# Designing a nanobody against a Tox-REase-5 protein

The nanobody covers a patch of loops and short helical stretches, where aromatic and aliphatic side chains lie beside polar groups. This surface belongs to a Tox-REase-5 domain-containing protein from Sphingobacteriaceae, and the sequence shown may be just one domain. All structures and binding effects here are computed, not measured.

Target: MKFNGINNGTLLEAKSSYDNFVNKNGEFQDWFIGKDPLVDQARRQLEAANGSVIEWNFSSQKSLNATKTLFEQNNIRSILLKYTPIN

Starting nanobody: EVQLQASGGGLVQAGGSLRLSCAASRSISSLIDFGWYRQAPGKQRELVASISSSGKTQYPDSVKGRFAISRDNAENTVYLQMNSLKPEDTAVYYCNTFDRDIRNFWGQGTQVTVSS

Numbering is sequential along each chain, with no antibody scheme. The nanobody's CDR3 loop faces the target's Ser16, Tyr18, Phe21, Phe32, Pro37 and Leu38. CDR1 meets the target's Ile33 and Pro37, CDR2 its Trp31, and the framework its Asn20, Phe21 and Trp31. Every change is made in the nanobody, on the running best, which at first is the starting design.

## 1. What happens with Phe98 to Trp, Asp101 to Glu and Ile102 to Val?

The variant underperforms in silico. All these changes lie in CDR3, where Phe98 rests against the target's Tyr18, Phe21 and Phe32, and Ile102 against its Pro37 and Leu38. Enlarging one side chain and shortening the other may spoil the fit, but the model finds no reliable binding arrangement to inspect.

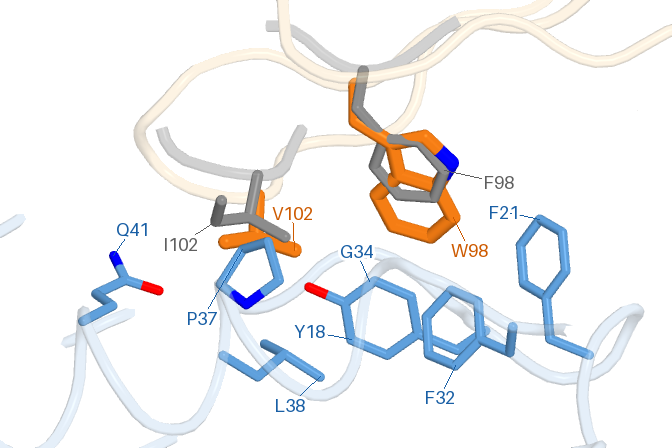
Ile102 to Val and Phe98 to Trp, with old side chains gray, new ones orange and target residues, including Phe21 and Pro37, blue. Throughout, dashed lines are the polar contacts of just the one model drawn; the description keeps to bonds found in a majority of the models.

## 2. How do Asp33 to Gly, Ile102 to Tyr and Asn104 to Arg fare?

Binding is predicted to be weaker, and the variant's position is uncertain. Glycine removes the CDR1 side chain that touches the target's Ile33. In CDR3, Asn104 hydrogen-bonds to the target's Ser16 and Ser17, and the much longer arginine may not suit that spot.

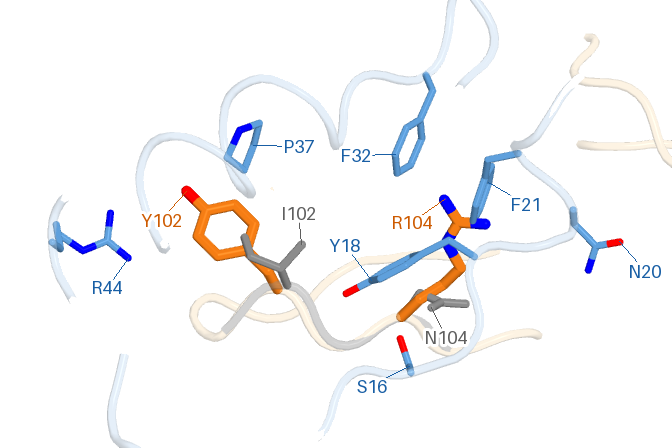
Ile102 to Tyr and Asn104 to Arg, overlaid on the earlier pose, with target Ser16, Phe21 and Pro37.

## 3. What follows from Phe98 to Leu, Ile102 to Trp and Arg103 to Ser?

By the model, this variant is less likely to bind, and it has no dependable pose. Arg103 in CDR3 only grazes the target's Ser16, so it has little contact to lose. Tryptophan may be too bulky beside the target's Pro37, though its effect is not isolated.

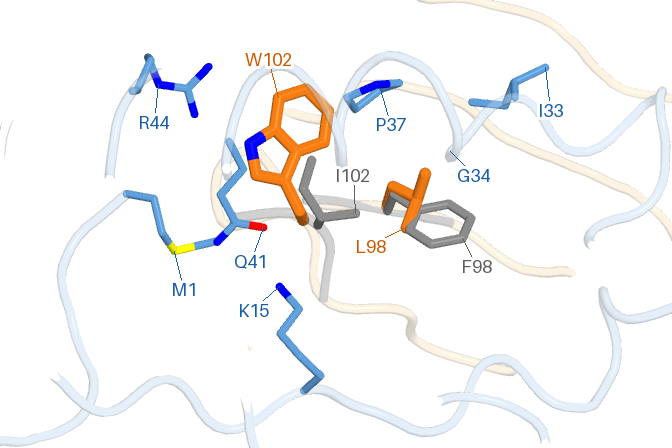
Ile102 to Trp and Phe98 to Leu, overlaid on the earlier pose, with target Ile33, Pro37 and Gln41.

## 4. What about Gln58 to Phe, Arg103 to Leu and Asn104 to His?

The result is inferior by the score. Gln58 in CDR2 lies against the target's Trp31 and hydrogen-bonds to its backbone, which a phenylalanine side chain cannot do. Histidine puts a ring in place of the small amide at 104. Without a trustworthy pose, the cause stays open.

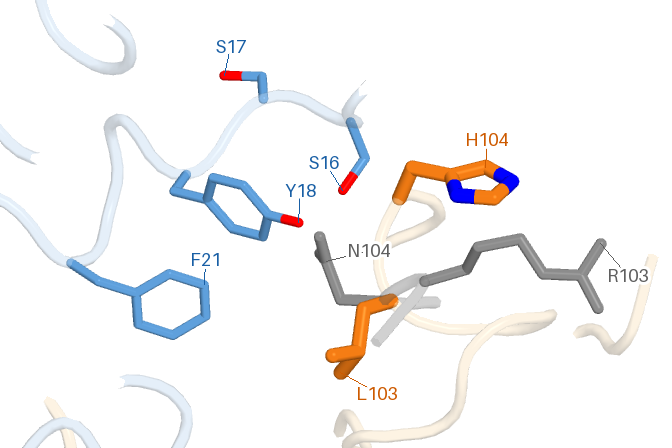
Asn104 to His and Arg103 to Leu, overlaid on the earlier pose, with target Ser16, Ser17 and Phe21.

## 5. What comes of Ile32 to Trp, Phe98 to Val, Asp101 to Gly and Arg103 to Ile?

This set underperforms in silico and cannot be placed with confidence. Tryptophan adds bulk in CDR1, where Ile32 meets the target's Pro37. Valine may be too short to reach the aromatic cluster that Phe98 touches, and glycine may loosen CDR3.

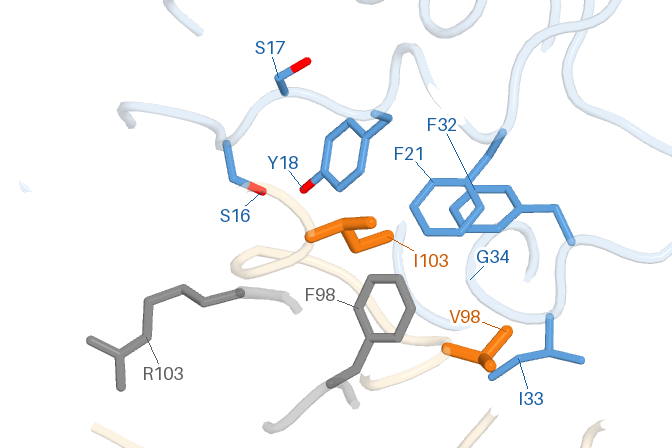
Phe98 to Val and Arg103 to Ile, overlaid on the earlier pose, with target Tyr18, Phe21 and Phe32.

## 6. How does the design respond to Asp33 to Glu, Asp101 to Thr, Ile102 to Thr and Asn104 to Ser?

It is predicted to bind more weakly, with no settled pose. Threonine at 102 brings a hydroxyl to the target's nonpolar Pro37 and Leu38, plausibly a poor match. Serine at 104 may fall short of asparagine's hydrogen-bond partners.

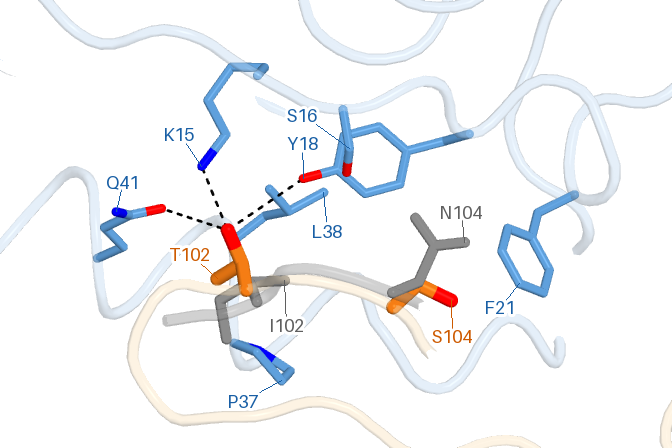
Ile102 to Thr and Asn104 to Ser, with target Ser16, Pro37 and Leu38.

## 7. Where do Ile32 to Phe, Phe98 to Leu, Ile102 to Tyr and Asn104 to Lys lead?

The model rates binding less likely and leaves the new contacts unresolved. Like variant 2, this one pairs an aromatic ring at 102 with a long, positive side chain at 104. Either could crowd CDR3 against the target.

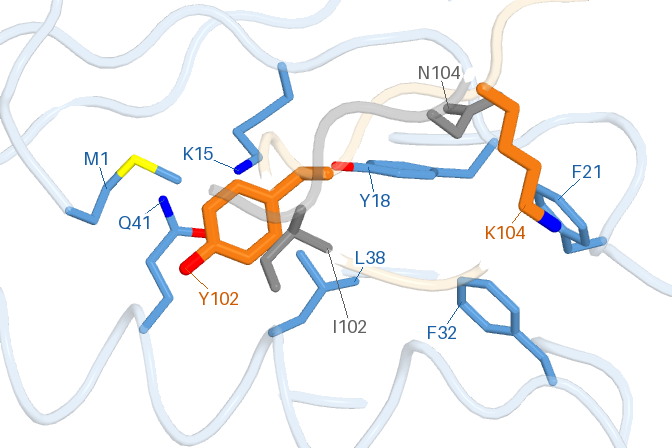
Ile102 to Tyr and Asn104 to Lys, overlaid on the earlier pose, with target Tyr18, Phe21 and Leu38.

## 8. What is the effect of Gln58 to His, Phe98 to Leu and Arg103 to Glu?

The variant is about level by the score, so the starting design remains the running best. His58 keeps contact with the target's Trp31 but not the hydrogen bond, and Leu98 only brushes the target's Phe32 and Gly34. Glu103 gains a hydrogen bond to the target's Ser16 while Asn104 loses its own. Gains and losses may cancel, and Phe98 appears replaceable.

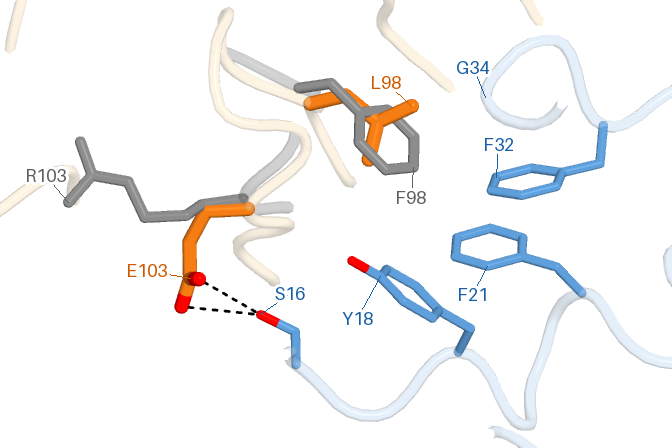
Phe98 to Leu and Arg103 to Glu, with target Ser16, Phe21 and Phe32.

## 9. What do Asp33 to Glu, Phe98 to Met and Asn104 to Arg do?

Together they underperform in silico, yielding no credible pose. Flexible methionine replaces a rigid ring beside the target's aromatic cluster. Arginine at 104 again appears in a losing variant, which casts suspicion on it without singling it out.

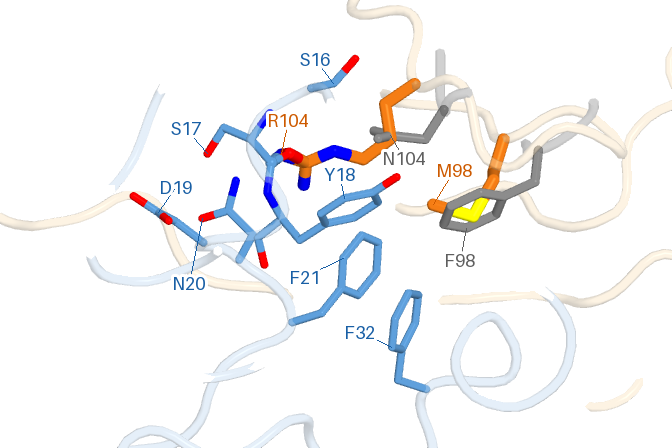
Asn104 to Arg and Phe98 to Met, with target Ser16, Tyr18 and Phe21.

## 10. How do Asp33 to Leu, Gln58 to Ile and Asp101 to Asn fare?

This variant is predicted to bind more tightly and becomes the running best. Leu33 keeps the contact with the target's Ile33, now with a nonpolar side chain. Asp101 only skims the target's Lys15 and Gln41, whereas Asn101 hydrogen-bonds to both through its backbone, and Ile102 now reaches Gln41 too. Ile58 gives up the target's Trp31. Removing negative charge or reseating CDR3 may explain the gain.

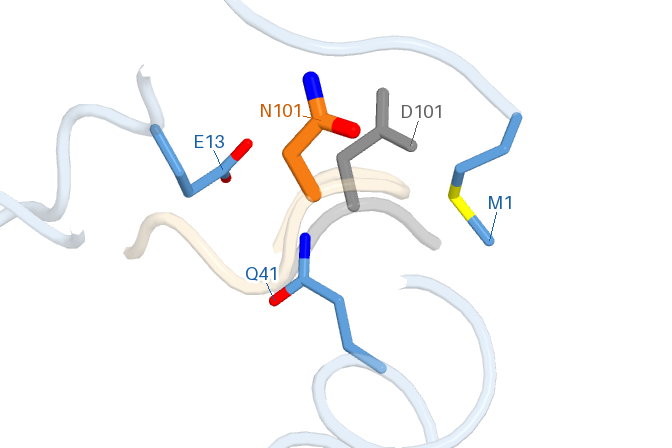
Asp101 to Asn, with target Met1, Glu13 and Gln41.

## 11. What happens with Leu33 to Gln, Ile102 to Leu and Asn104 to Val?

The variant is inferior by the score. Gln33 still touches the target's Ile33. Leu102 keeps the backbone hydrogen bond to the target's Tyr18 but loses contact with its Gln41. Val104 keeps a backbone bond to the target's Ser16 and trades asparagine's side-chain bonds for wider packing, on Ser16 and Tyr18 as well as Phe21. In this setting, the trade may not repay the losses.

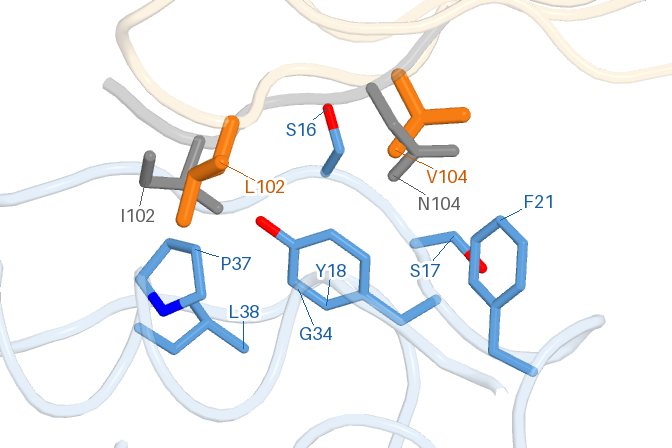
Ile102 to Leu and Asn104 to Val, with target Ser16, Tyr18 and Leu38.

## 12. What follows from Phe98 to Ile, Arg103 to Phe and Asn104 to Ala?

Predicted binding is far weaker, and no convincing pose emerges. Isoleucine removes the ring lying against the target's Phe21 and Phe32, while Phe103 adds one where contact is faint. Alanine at 104 offers neither an amide nor much packing surface.

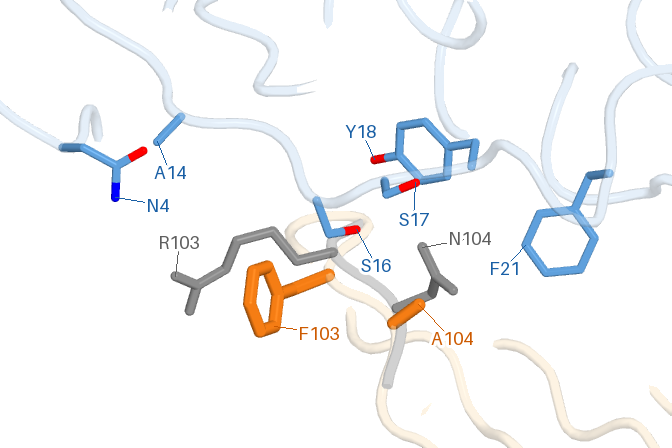
Arg103 to Phe and Asn104 to Ala, with target Ser16, Ser17 and Tyr18.

## 13. What about Phe98 to Leu, Ile102 to Leu and Asn104 to Ala?

By the model, binding is much less likely, and the placement is unreliable. The leucines preserve nonpolar character in CDR3. Ala104 is shared with variant 12, suggesting that a methyl group is too little beside the target's Ser16 and Phe21.

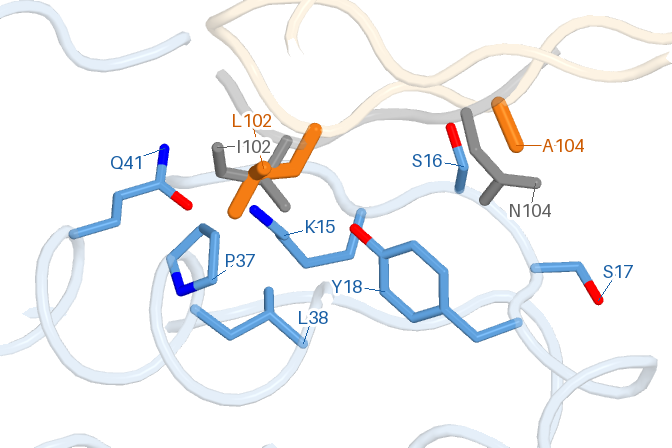
Ile102 to Leu and Asn104 to Ala, with target Ser16, Tyr18 and Pro37.

## 14. What comes of Leu33 to Arg, Phe98 to Trp and Asn101 to Val?

The variant underperforms in silico by a wide margin, without a clear pose. Arginine brings charge to the target's nonpolar Ile33, and tryptophan may overfill the space beside its Phe21 and Phe32. Valine could also disturb the backbone shape that lets position 101 form hydrogen bonds.

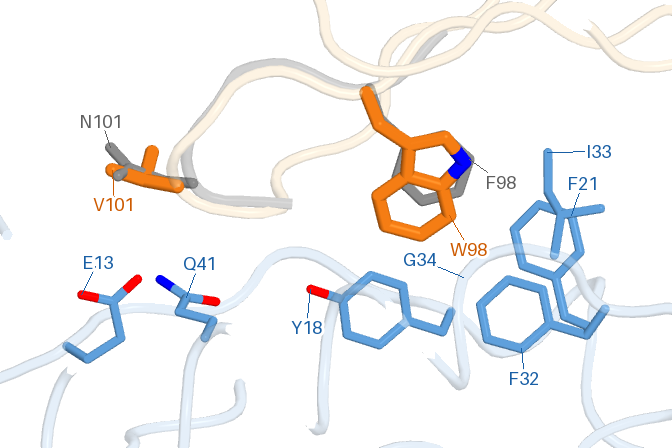
Phe98 to Trp and Asn101 to Val, with target Phe21, Phe32 and Gln41.

## 15. Where do Ile58 to His, Phe98 to Leu, Ile102 to Leu and Asn104 to Val lead?

The result is far superior by the score and becomes the running best. The nanobody shifts on the target. His58 and Ser50 in CDR2 now lie against the target's Trp31, while Leu98 and Leu33 meet its Phe32. Leu102 covers the target's Pro37, Leu38 and Gln41, and Val104 its Ser16, Tyr18 and Phe21, both keeping their backbone hydrogen bonds. In the framework, Tyr37 leaves the target's Phe21 and Trp31 for its Asn20, and Gln44 loses a hydrogen bond.

Leu102 and Val104 also appear in the unsuccessful variant 11, so their value seems to depend on their neighbours. Variant 13 differs from this one only at 58 and 104, pointing to His58, Val104 or both.

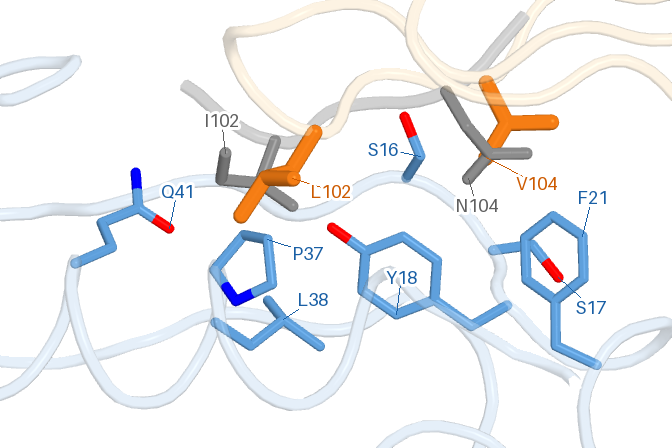
Ile102 to Leu and Asn104 to Val, with target Tyr18, Phe21 and Gln41.

## 16. What is the effect of Ile32 to Gly, Ser50 to Gln and Leu102 to Asn?

The model predicts much weaker binding. Gly32 loses an already light touch on the target's Ile33 and Pro37. Yet Gln50 adds a hydrogen bond to the target's Trp31 backbone, and Asn102 adds bonds to its Pro37 backbone and Gln41, so the contacts alone do not explain the drop. Burying polar groups costs them their bonds to water, and glycine may make CDR1 too flexible.

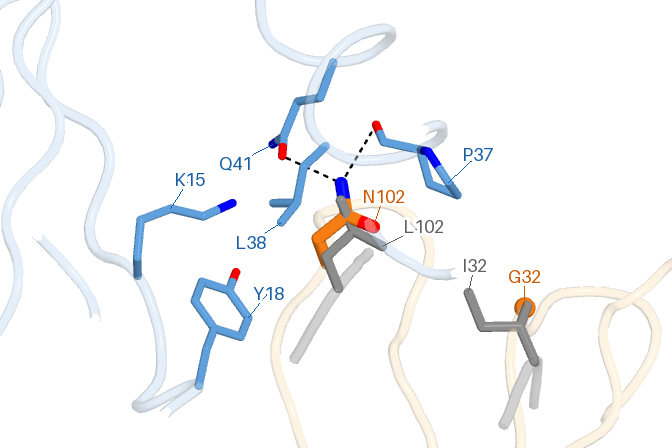
Leu102 to Asn and Ile32 to Gly, with target Pro37, Leu38 and Gln41.

## 17. What do Leu31 to Met, Leu33 to Gln and Ser52 to Asp do?

This variant outperforms the running best in silico and replaces it. Gln33 gives up contact with the target's Phe32 but stays against its Ile33 and hydrogen-bonds to the backbone of its Trp31 and Ile33. Those bonds are absent in variant 11, so they may need the shifted pose. Asp52 in CDR2 and Ile32 in CDR1 also settle against the target's Ile33. Position 31 makes no lasting contact before or after.

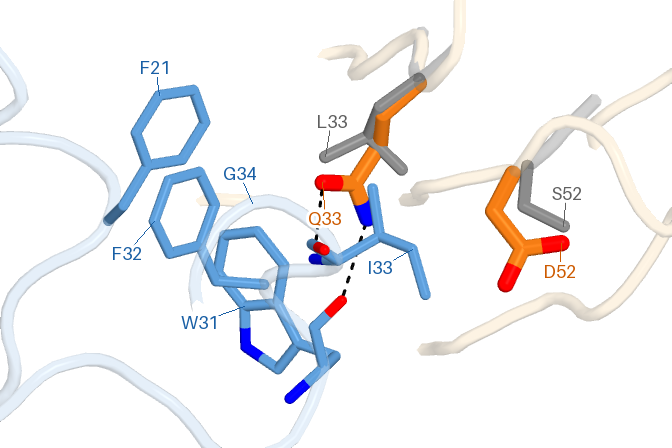
Leu33 to Gln and Ser52 to Asp, with target Trp31, Phe32 and Ile33.

## 18. How does the design respond to Gln33 to Asp, Asp52 to Ser and Leu102 to Ile?

It is far less likely to bind, by the model. Asp33 still touches the target's Ile33 but loses the backbone hydrogen bonds, plausibly because it is shorter and cannot donate them. Ser52 retreats to a glancing contact. Ile102 keeps leucine's contacts and adds packing on the target's Tyr18, so the loss more probably arises at 33 and 52.

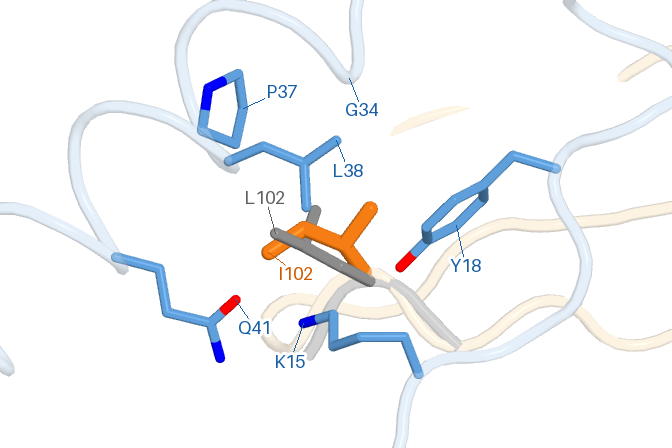
Leu102 to Ile, with target Tyr18, Pro37 and Leu38.

## What does this target want from a binder?

The overall best is variant 17, which carries Met31, Gln33, Asp52, His58, Leu98, Asn101, Leu102 and Val104. It is far superior to the starting design by the score, and its interface is modelled with confidence.

Final nanobody: EVQLQASGGGLVQAGGSLRLSCAASRSISSMIQFGWYRQAPGKQRELVASIDSSGKTHYPDSVKGRFAISRDNAENTVYLQMNSLKPEDTAVYYCNTLDRNLRVFWGQGTQVTVSS

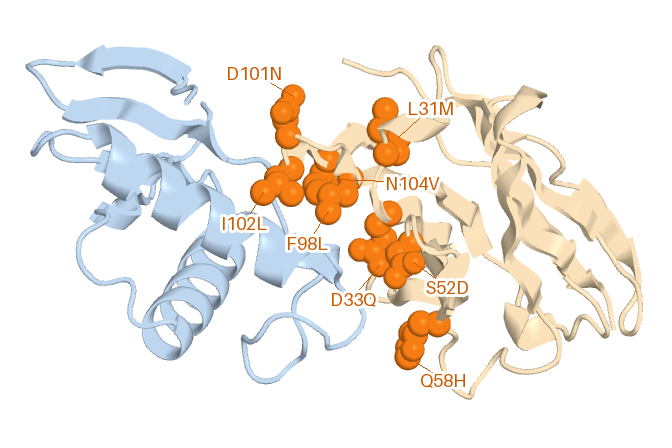
The final complex, with the target pale blue, the nanobody pale orange and the changed side chains as orange spheres.

In CDR3, the predictions favor a combination of medium-sized aliphatic side chains: Leu98 on the target's Phe32, Leu102 on its Pro37, Leu38 and Gln41, and Val104 on its Ser16, Tyr18 and Phe21. Backbone hydrogen bonds from 102 and 104 hold the loop to the target's Tyr18 and Ser16.

Around the target's Trp31 and Ile33, they favor a neutral amide at 33 that can reach the backbone, with Ile32, Leu47, Ser50, Asp52 and His58 packed alongside. Framework Tyr37 and Trp106 cover the target's Asn20.

The predictions disfavor variants with tryptophan at 98, aromatic or polar residues at 102, and alanine, serine, histidine or long positive side chains at 104. No change is tested alone, so these preferences are inferred from combinations, and extra hydrogen bonds do not by themselves guarantee tighter predicted binding.